Substitutions in a minibinder against an Acidianus HTH domain-containing protein

The binder covers a largely hydrophobic surface of its target, an HTH domain-containing protein from Acidianus. This surface is formed by a long helix near the C terminus, a shorter helix, and the strands and loop that precede the shorter helix. The binder, a 79-residue minibinder, lays four strands across it. Nothing here has been tested at the bench: the structures and all changes in binding are computational predictions.

Target sequence: MRSVEKKVKFPDGREVDVFTIFKFVYGLSDSELEILKLLISTKGKLSAEDIASSLNISRNTVTKPINLLLSKGLVLRDKEKGKANGRPRLIYFATPDIYSKMLTDLQSIVNDSLKEISKIRKNT

Starting binder sequence: MTEQEKRVQKGVELAREAYEELRPNGKYEIYVFYLENGNILVIIMPSEDDEDPDEEFLVVVLVDPDGNSLVLVLKKPLQ

A model of the two together, with the target as the first chain:
């Protein structure tokens, strides 16, 4: 099986798998990372059942990582009309422009730290 | 040595190695931050008394709670 990975090239020529960056910036578990990869690659909206089926795990196993991804702003939720009995169901998708969001959040972490360093230097 | 101290030492060593590869004779300062997600963030940058500082790059190291690390060389300014 061949996997396709997205790499980011840094000024020193170092290449880093983009999902490694996501893992460090947002503190993702392996479960969160696998769900995020699935939603990004699918380019569509999936129910919790669809996510569980695609990852070959139980629906109960995906609830917590989905909620954590929602709280981190990496996944969004919407309602879709169900076919049977008309009940709405929840569907999930990766936040639009998610790579730009990640780079902005990384820059914010670094910039906040640089502001603290500037304060340290001014006081010495 | 505590697990946190081991992670700090690892991050500092990686930051120093990356910086010295970029600037073999540069003077530098190392700063350590503890992030809310449990990561350790290490920033290494030229000291103010370096005669020829590298103003084009910033070295950042992240060390997660499990001891895995990520070394990034970023171009300044970040904005």
């Amino acid at each position: 099986m061949r996997s396709v990975e997205k790499k980011v090239k840094f000024p020193d020529g170092r290449e880093v798998d983009v999902f490694t960056i996501f893992k460090f910036v947002y503190g993702l578990s392996d479960s969160e990372l696998e769900i995020l990869k699935l939603l990004i690659s699918t380019k569509g909206k999936l129910s919790a059942e669809d996510i569980a089926s695609s990852l070959n795990i139980s629906r109960n196993t995906v609830t917590k990582p989905i909620n954590l991804l929602l709280s981190k702003g990496l996944v969004l939720r919407d309602k879709e009309k169900g076919k049977a009995n008309g009940r709405p169901r929840l569907i999930y998708f990766a936040t639009p422009d998610i790579y730009s969001k990640m780079l902005t959040d990384l820059q914010s972490i670094v910039n906040d730290s640089l502001k603290e360093i500037s304060k340290i230097r001014k006081n010495t | 040595m505590t697990e946190q101290e081991k992670r700090v030492q690892k991050g500092v060593e990686l930051a120093r190695e990356a910086y010295e590869e970029l600037r073999p004779n540069g003077k530098y300062e190392i700063y350590v931050f503890y992030l809310e997600n449990g990561n350790i963030l290490v920033i290494i940058m030229p000291s103010e008394d370096d005669e020829d500082p590298d103003e084009e790059f910033l070295v950042v190291v992240l060390v997660d709670p499990d001891g895995n690390s990520l070394v990034l060389v970023l171009k300044k300014p970040l904005q």

In the starting complex, binder strands 1 and 2 meet the far end of the long helix, around target I117 and R121. Strand 3 crosses target L114, V110 and F24, and strand 4 reaches target F10 and its neighbours. Each trial makes a substitution in the incumbent, the best design so far, and is compared with it.

Trial 1 makes N39K in strand 2, and the result is expected to be a much weaker binder. Binder N39 forms a hydrogen bond to the backbone of target F24, whereas with lysine no reliable complex is predicted. A short amide suits an exposed stretch of helix backbone, and the longer, charged lysine probably cannot take up the same geometry. N39 stays.

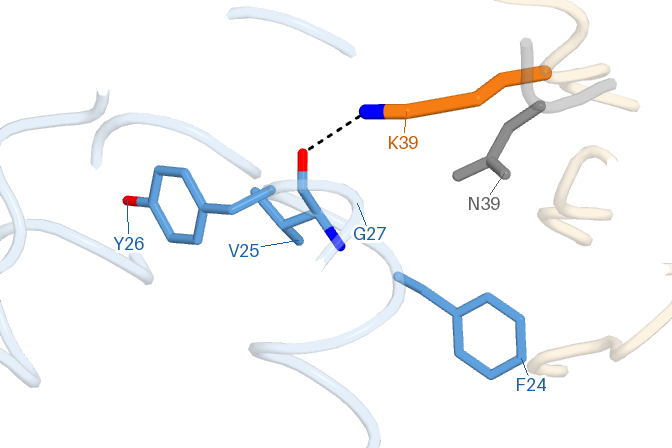
N39K beside target F24, V25, Y26 and G27, with the old side chain in gray, the new one in orange and target residues in blue. These views use one predicted model apiece and draw its polar contacts as dashes; only those that persist from model to model count as bonds in the text.

In trial 2, L78A is expected to give a weaker binder. L78, in the binder's C-terminal loop, rests against target V110, while alanine makes no lasting contact. The binder also shifts on the target, and its F57, V60 and V71 lose their contacts with target P11, V110 and R14, respectively. The leucine may help hold the sheet in position, and it is retained.

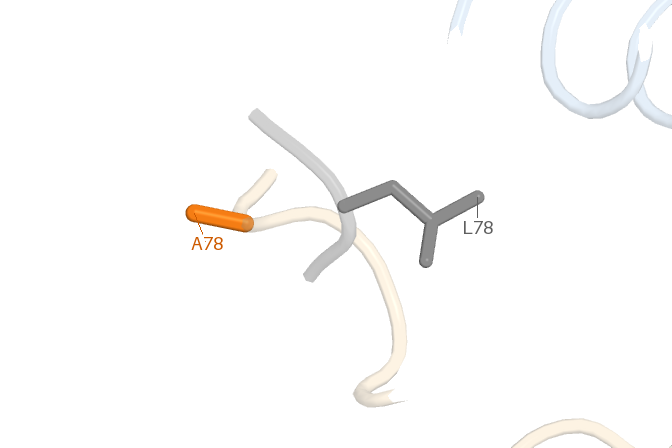
L78A, with the old binder superimposed on the new pose and no target residue near enough to be drawn.

Trial 3 introduces E29D in strand 1, for which much weaker binding is expected. Binder E29 forms a salt bridge with target R121, and the aspartate variant has no dependable docked structure. The charge is unchanged but the side chain is one methylene shorter, which suggests that reach matters here. The incumbent keeps E29.

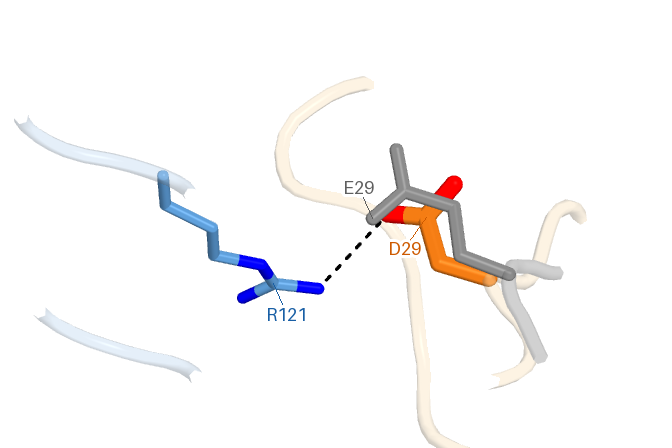
E29D beside target R121.

With K75Y in strand 4, trial 4 yields a design expected to be a much weaker binder. Binder K75 only grazes target P11, and tyrosine finds no stable partner. Binder L74 gains contact with target V110, but F57, V71 and V73 come away from target P11, R14 and D12. The bulky ring may disturb how the sheet edge sits against this target loop, so even a residue with little direct contact can matter. The substitution is dropped.

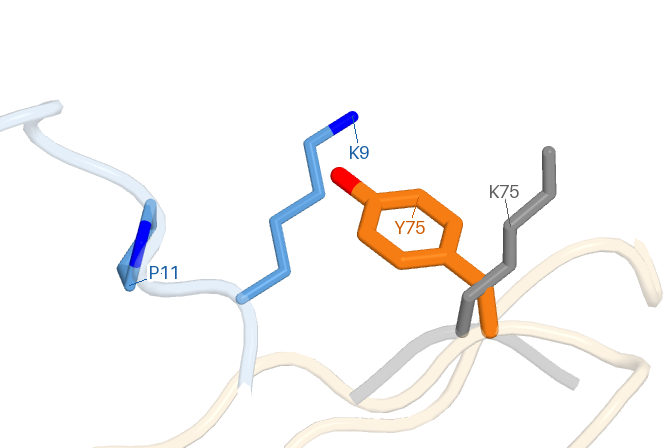
K75Y beside target K9 and P11.

Trial 5 tests L74H, also in strand 4, and a much weaker binder is expected. Binder L74 lies against target F10, while the histidine variant cannot be placed on the target with confidence. A rigid, polar imidazole is probably a poor match for these hydrophobic surroundings. The starting design remains the incumbent.

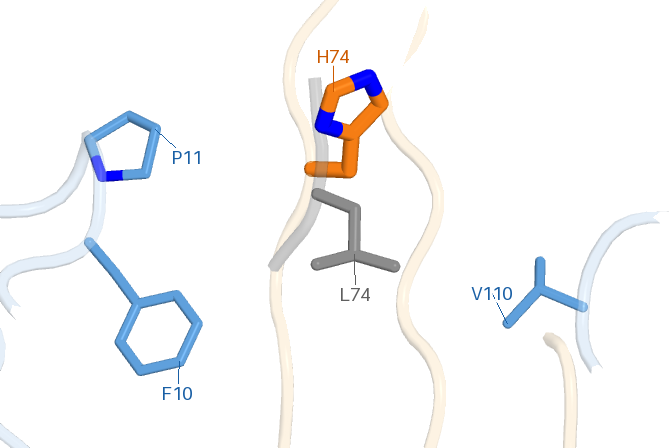
L74H beside target F10, P11 and V110.

S47N, in the loop after strand 2, makes the design of trial 6 a much weaker binder in the prediction. Serine and asparagine both just brush target R121. Elsewhere, binder E48 loses its packing against R121, and L70 and V71 lose target V16 and R14. The contacts at position 47 itself do not explain so large an effect, and S47 is kept.

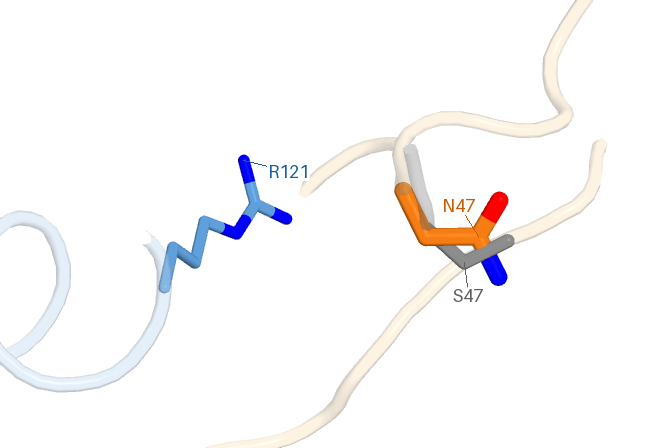
S47N beside target R121.

Trial 7 makes L74M, which is expected to produce a stronger binder. Where leucine touches target F10, methionine keeps that contact and extends to L106 and V110 on the long helix. Binder N37 also comes against target G27, and L58 against V110. Taken with the histidine result, this suggests that the site prefers a nonpolar side chain, and that a long, flexible one fills it more completely. The L74M design becomes the incumbent.

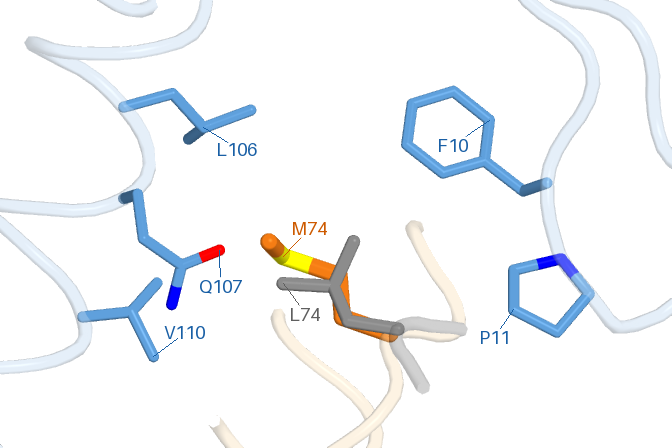
L74M beside target F10, P11, L106, Q107 and V110.

Adding L62F in strand 3, trial 8 gives what is expected to be a stronger binder. Binder L62 sits against target F24, and phenylalanine touches both F24 and L106, spanning the two helices. The larger ring plausibly fills hydrophobic space that leucine leaves open. In addition, binder N37 meets target Y26, and D64 forms a salt bridge with target K23. The incumbent now carries L62F/L74M.

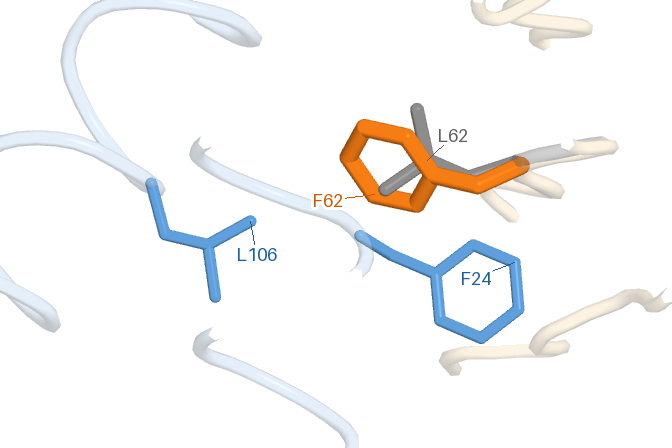
L62F beside target F24 and L106.

In trial 9, N68E in strand 4 leaves the expected binding about the same. Binder N68 skims target K23 and F24, and glutamate skims only F24. No salt bridge to K23 appears, so a nearby opposite charge does not guarantee a new interaction. N68 is retained.

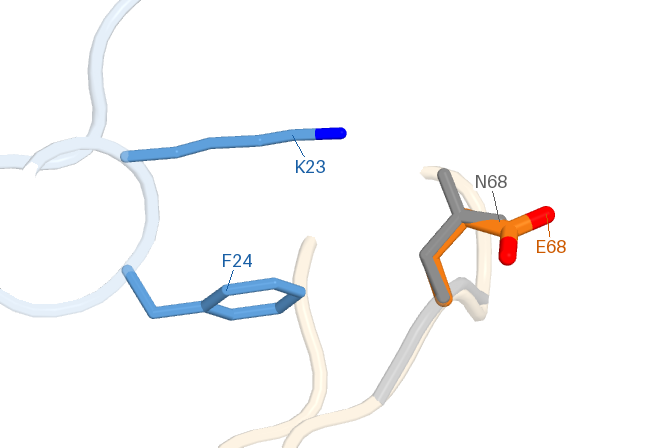
N68E beside target K23 and F24.

Trial 10 places L58M in strand 3, and the design is expected to be neither a stronger nor a weaker binder. Both side chains lie against target V110 and L114, although binder M74 loses its contact with target F10 in the variant. Methionine reaches nothing new here, in contrast to position 74, and leucine seems to cover this patch adequately. The incumbent stands.

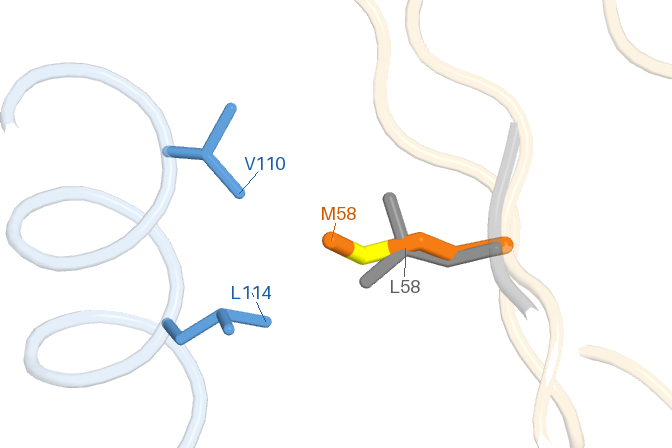
L58M beside target V110 and L114.

For E48P, the substitution of trial 11, no real change in binding is expected. Glutamate and proline at this binder loop position both pack against target R121. The negative charge thus appears dispensable, probably because the salt bridge to R121 comes from binder E29. The proline is not carried forward.

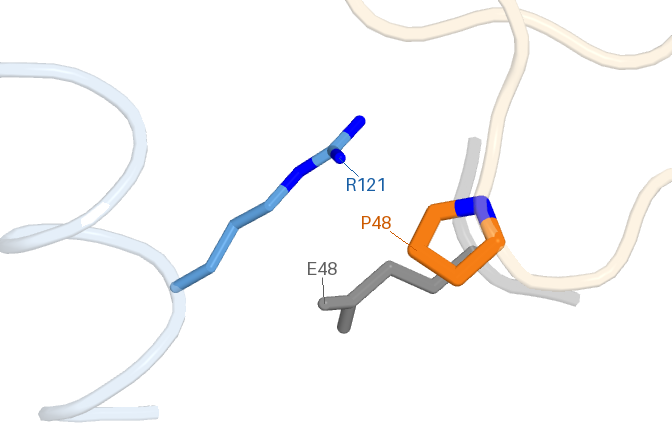
E48P beside target R121.

Trial 12 makes S47A, with an expected binding strength close to the incumbent's. Alanine, like serine, makes only glancing contact with target R121, so the hydroxyl seems unnecessary. Together with S47N, this suggests that the loop prefers a small residue here, although the asparagine was tested in an earlier design. S47 stays.

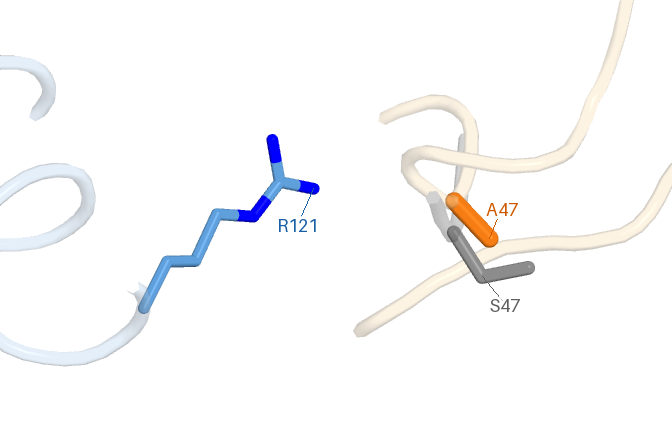
S47A beside target R121.

I40V in strand 2, tested in trial 13, is expected to give an equally good binder. Neither side chain is in sustained contact with the target, and removing a methyl group apparently does little to the interface. The incumbent is unchanged.

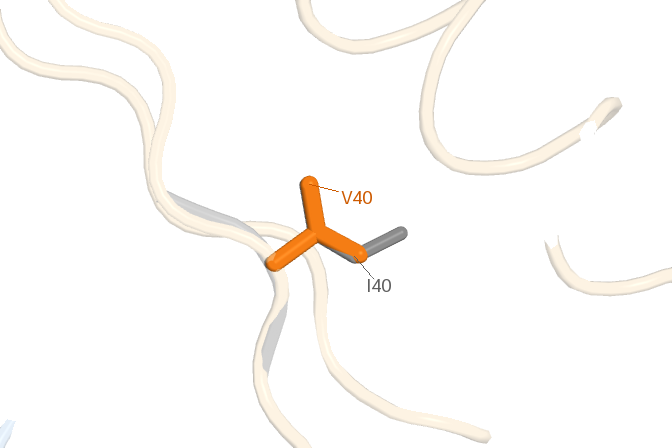
I40V, with no target residue near enough to be drawn.

Trial 14 introduces E48H, and the expected binding hardly moves. The packing of binder E48 against target R121 dwindles to a light touch with histidine. As with proline, this points to a tolerant position that contributes little. E48 is kept.

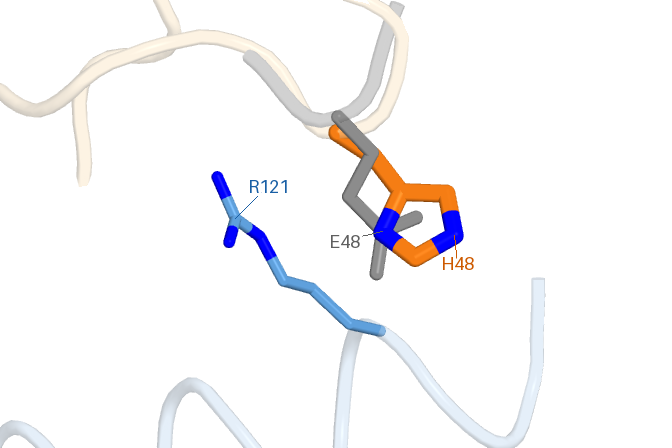
E48H beside target R121.

With L41V in strand 2, the design of trial 15 is expected to bind about as well as the incumbent. Binder L41 grazes target I109 and S113, and valine grazes only I109. Binder L35 and F62 both gain contact with I109, perhaps making up for the smaller side chain. The substitution is not adopted.

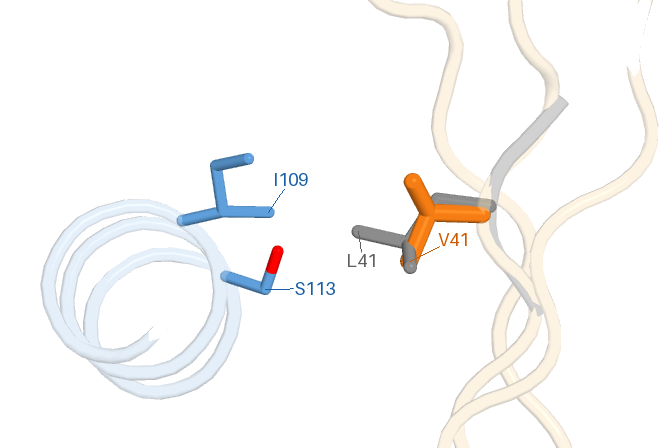
L41V beside target I109 and S113.

Trial 16 makes V71L in strand 4, and a binder of similar strength is expected. In the incumbent, V71 has only marginal contact with target R14, and leucine does no more. Binder L58 loses target V110, with no evident cost. Extra hydrophobic bulk seems to offer little beside this charged residue, and V71 is retained.

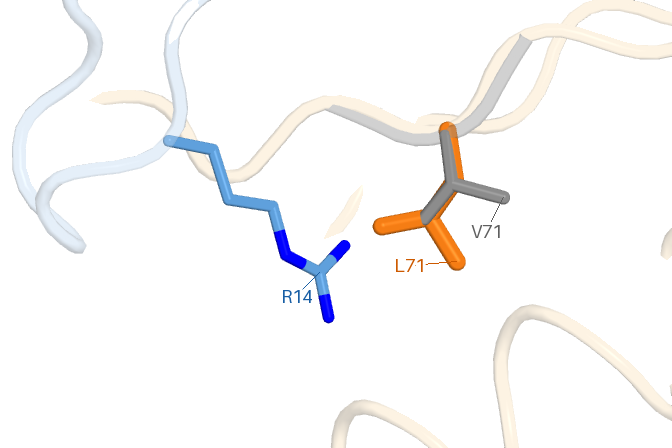
V71L beside target R14.

The best design overall is L62F/L74M, which is expected to be a much stronger binder than the starting design and has a confidently predicted interface.

Final binder sequence: MTEQEKRVQKGVELAREAYEELRPNGKYEIYVFYLENGNILVIIMPSEDDEDPDEEFLVVVFVDPDGNSLVLVMKKPLQ

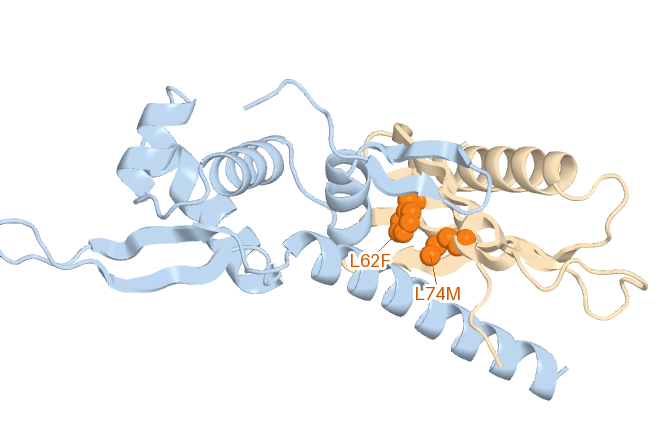
The whole final complex, with the target in pale blue, the binder in pale orange and the side chains that differ from the start as orange spheres.

The predictions favor a binder that fills the hydrophobic patch formed by target F10, F24, L106 and V110. An aromatic ring at binder position 62 and a long, flexible nonpolar side chain at 74 suit it best among the residues tried, and both reach L106. Aliphatic residues at 58, 60 and 72 add to this cover, while binder Y31, F33, I43 and M45 gather around target I117, although of these positions only 58 was varied. At the edges, the predictions favor glutamate at 29 for target R121 and asparagine at 39 for the backbone of F24. In the final model they are joined by hydrogen bonding from binder N37 to the backbone of target V25 and by the salt bridge from D64 to K23.

The changes to avoid are a shorter acid at 29, lysine at 39, histidine at 74, tyrosine at 75 and asparagine at 47, where a small residue appears preferable. Trimming L78 to alanine is also disfavored in the starting design, although in the final model it is P77 that holds this loop against the target, at N111 and L114. Binder positions 40, 41, 48, 58, 68 and 71 accept the substitutions tried with no predicted gain in binding.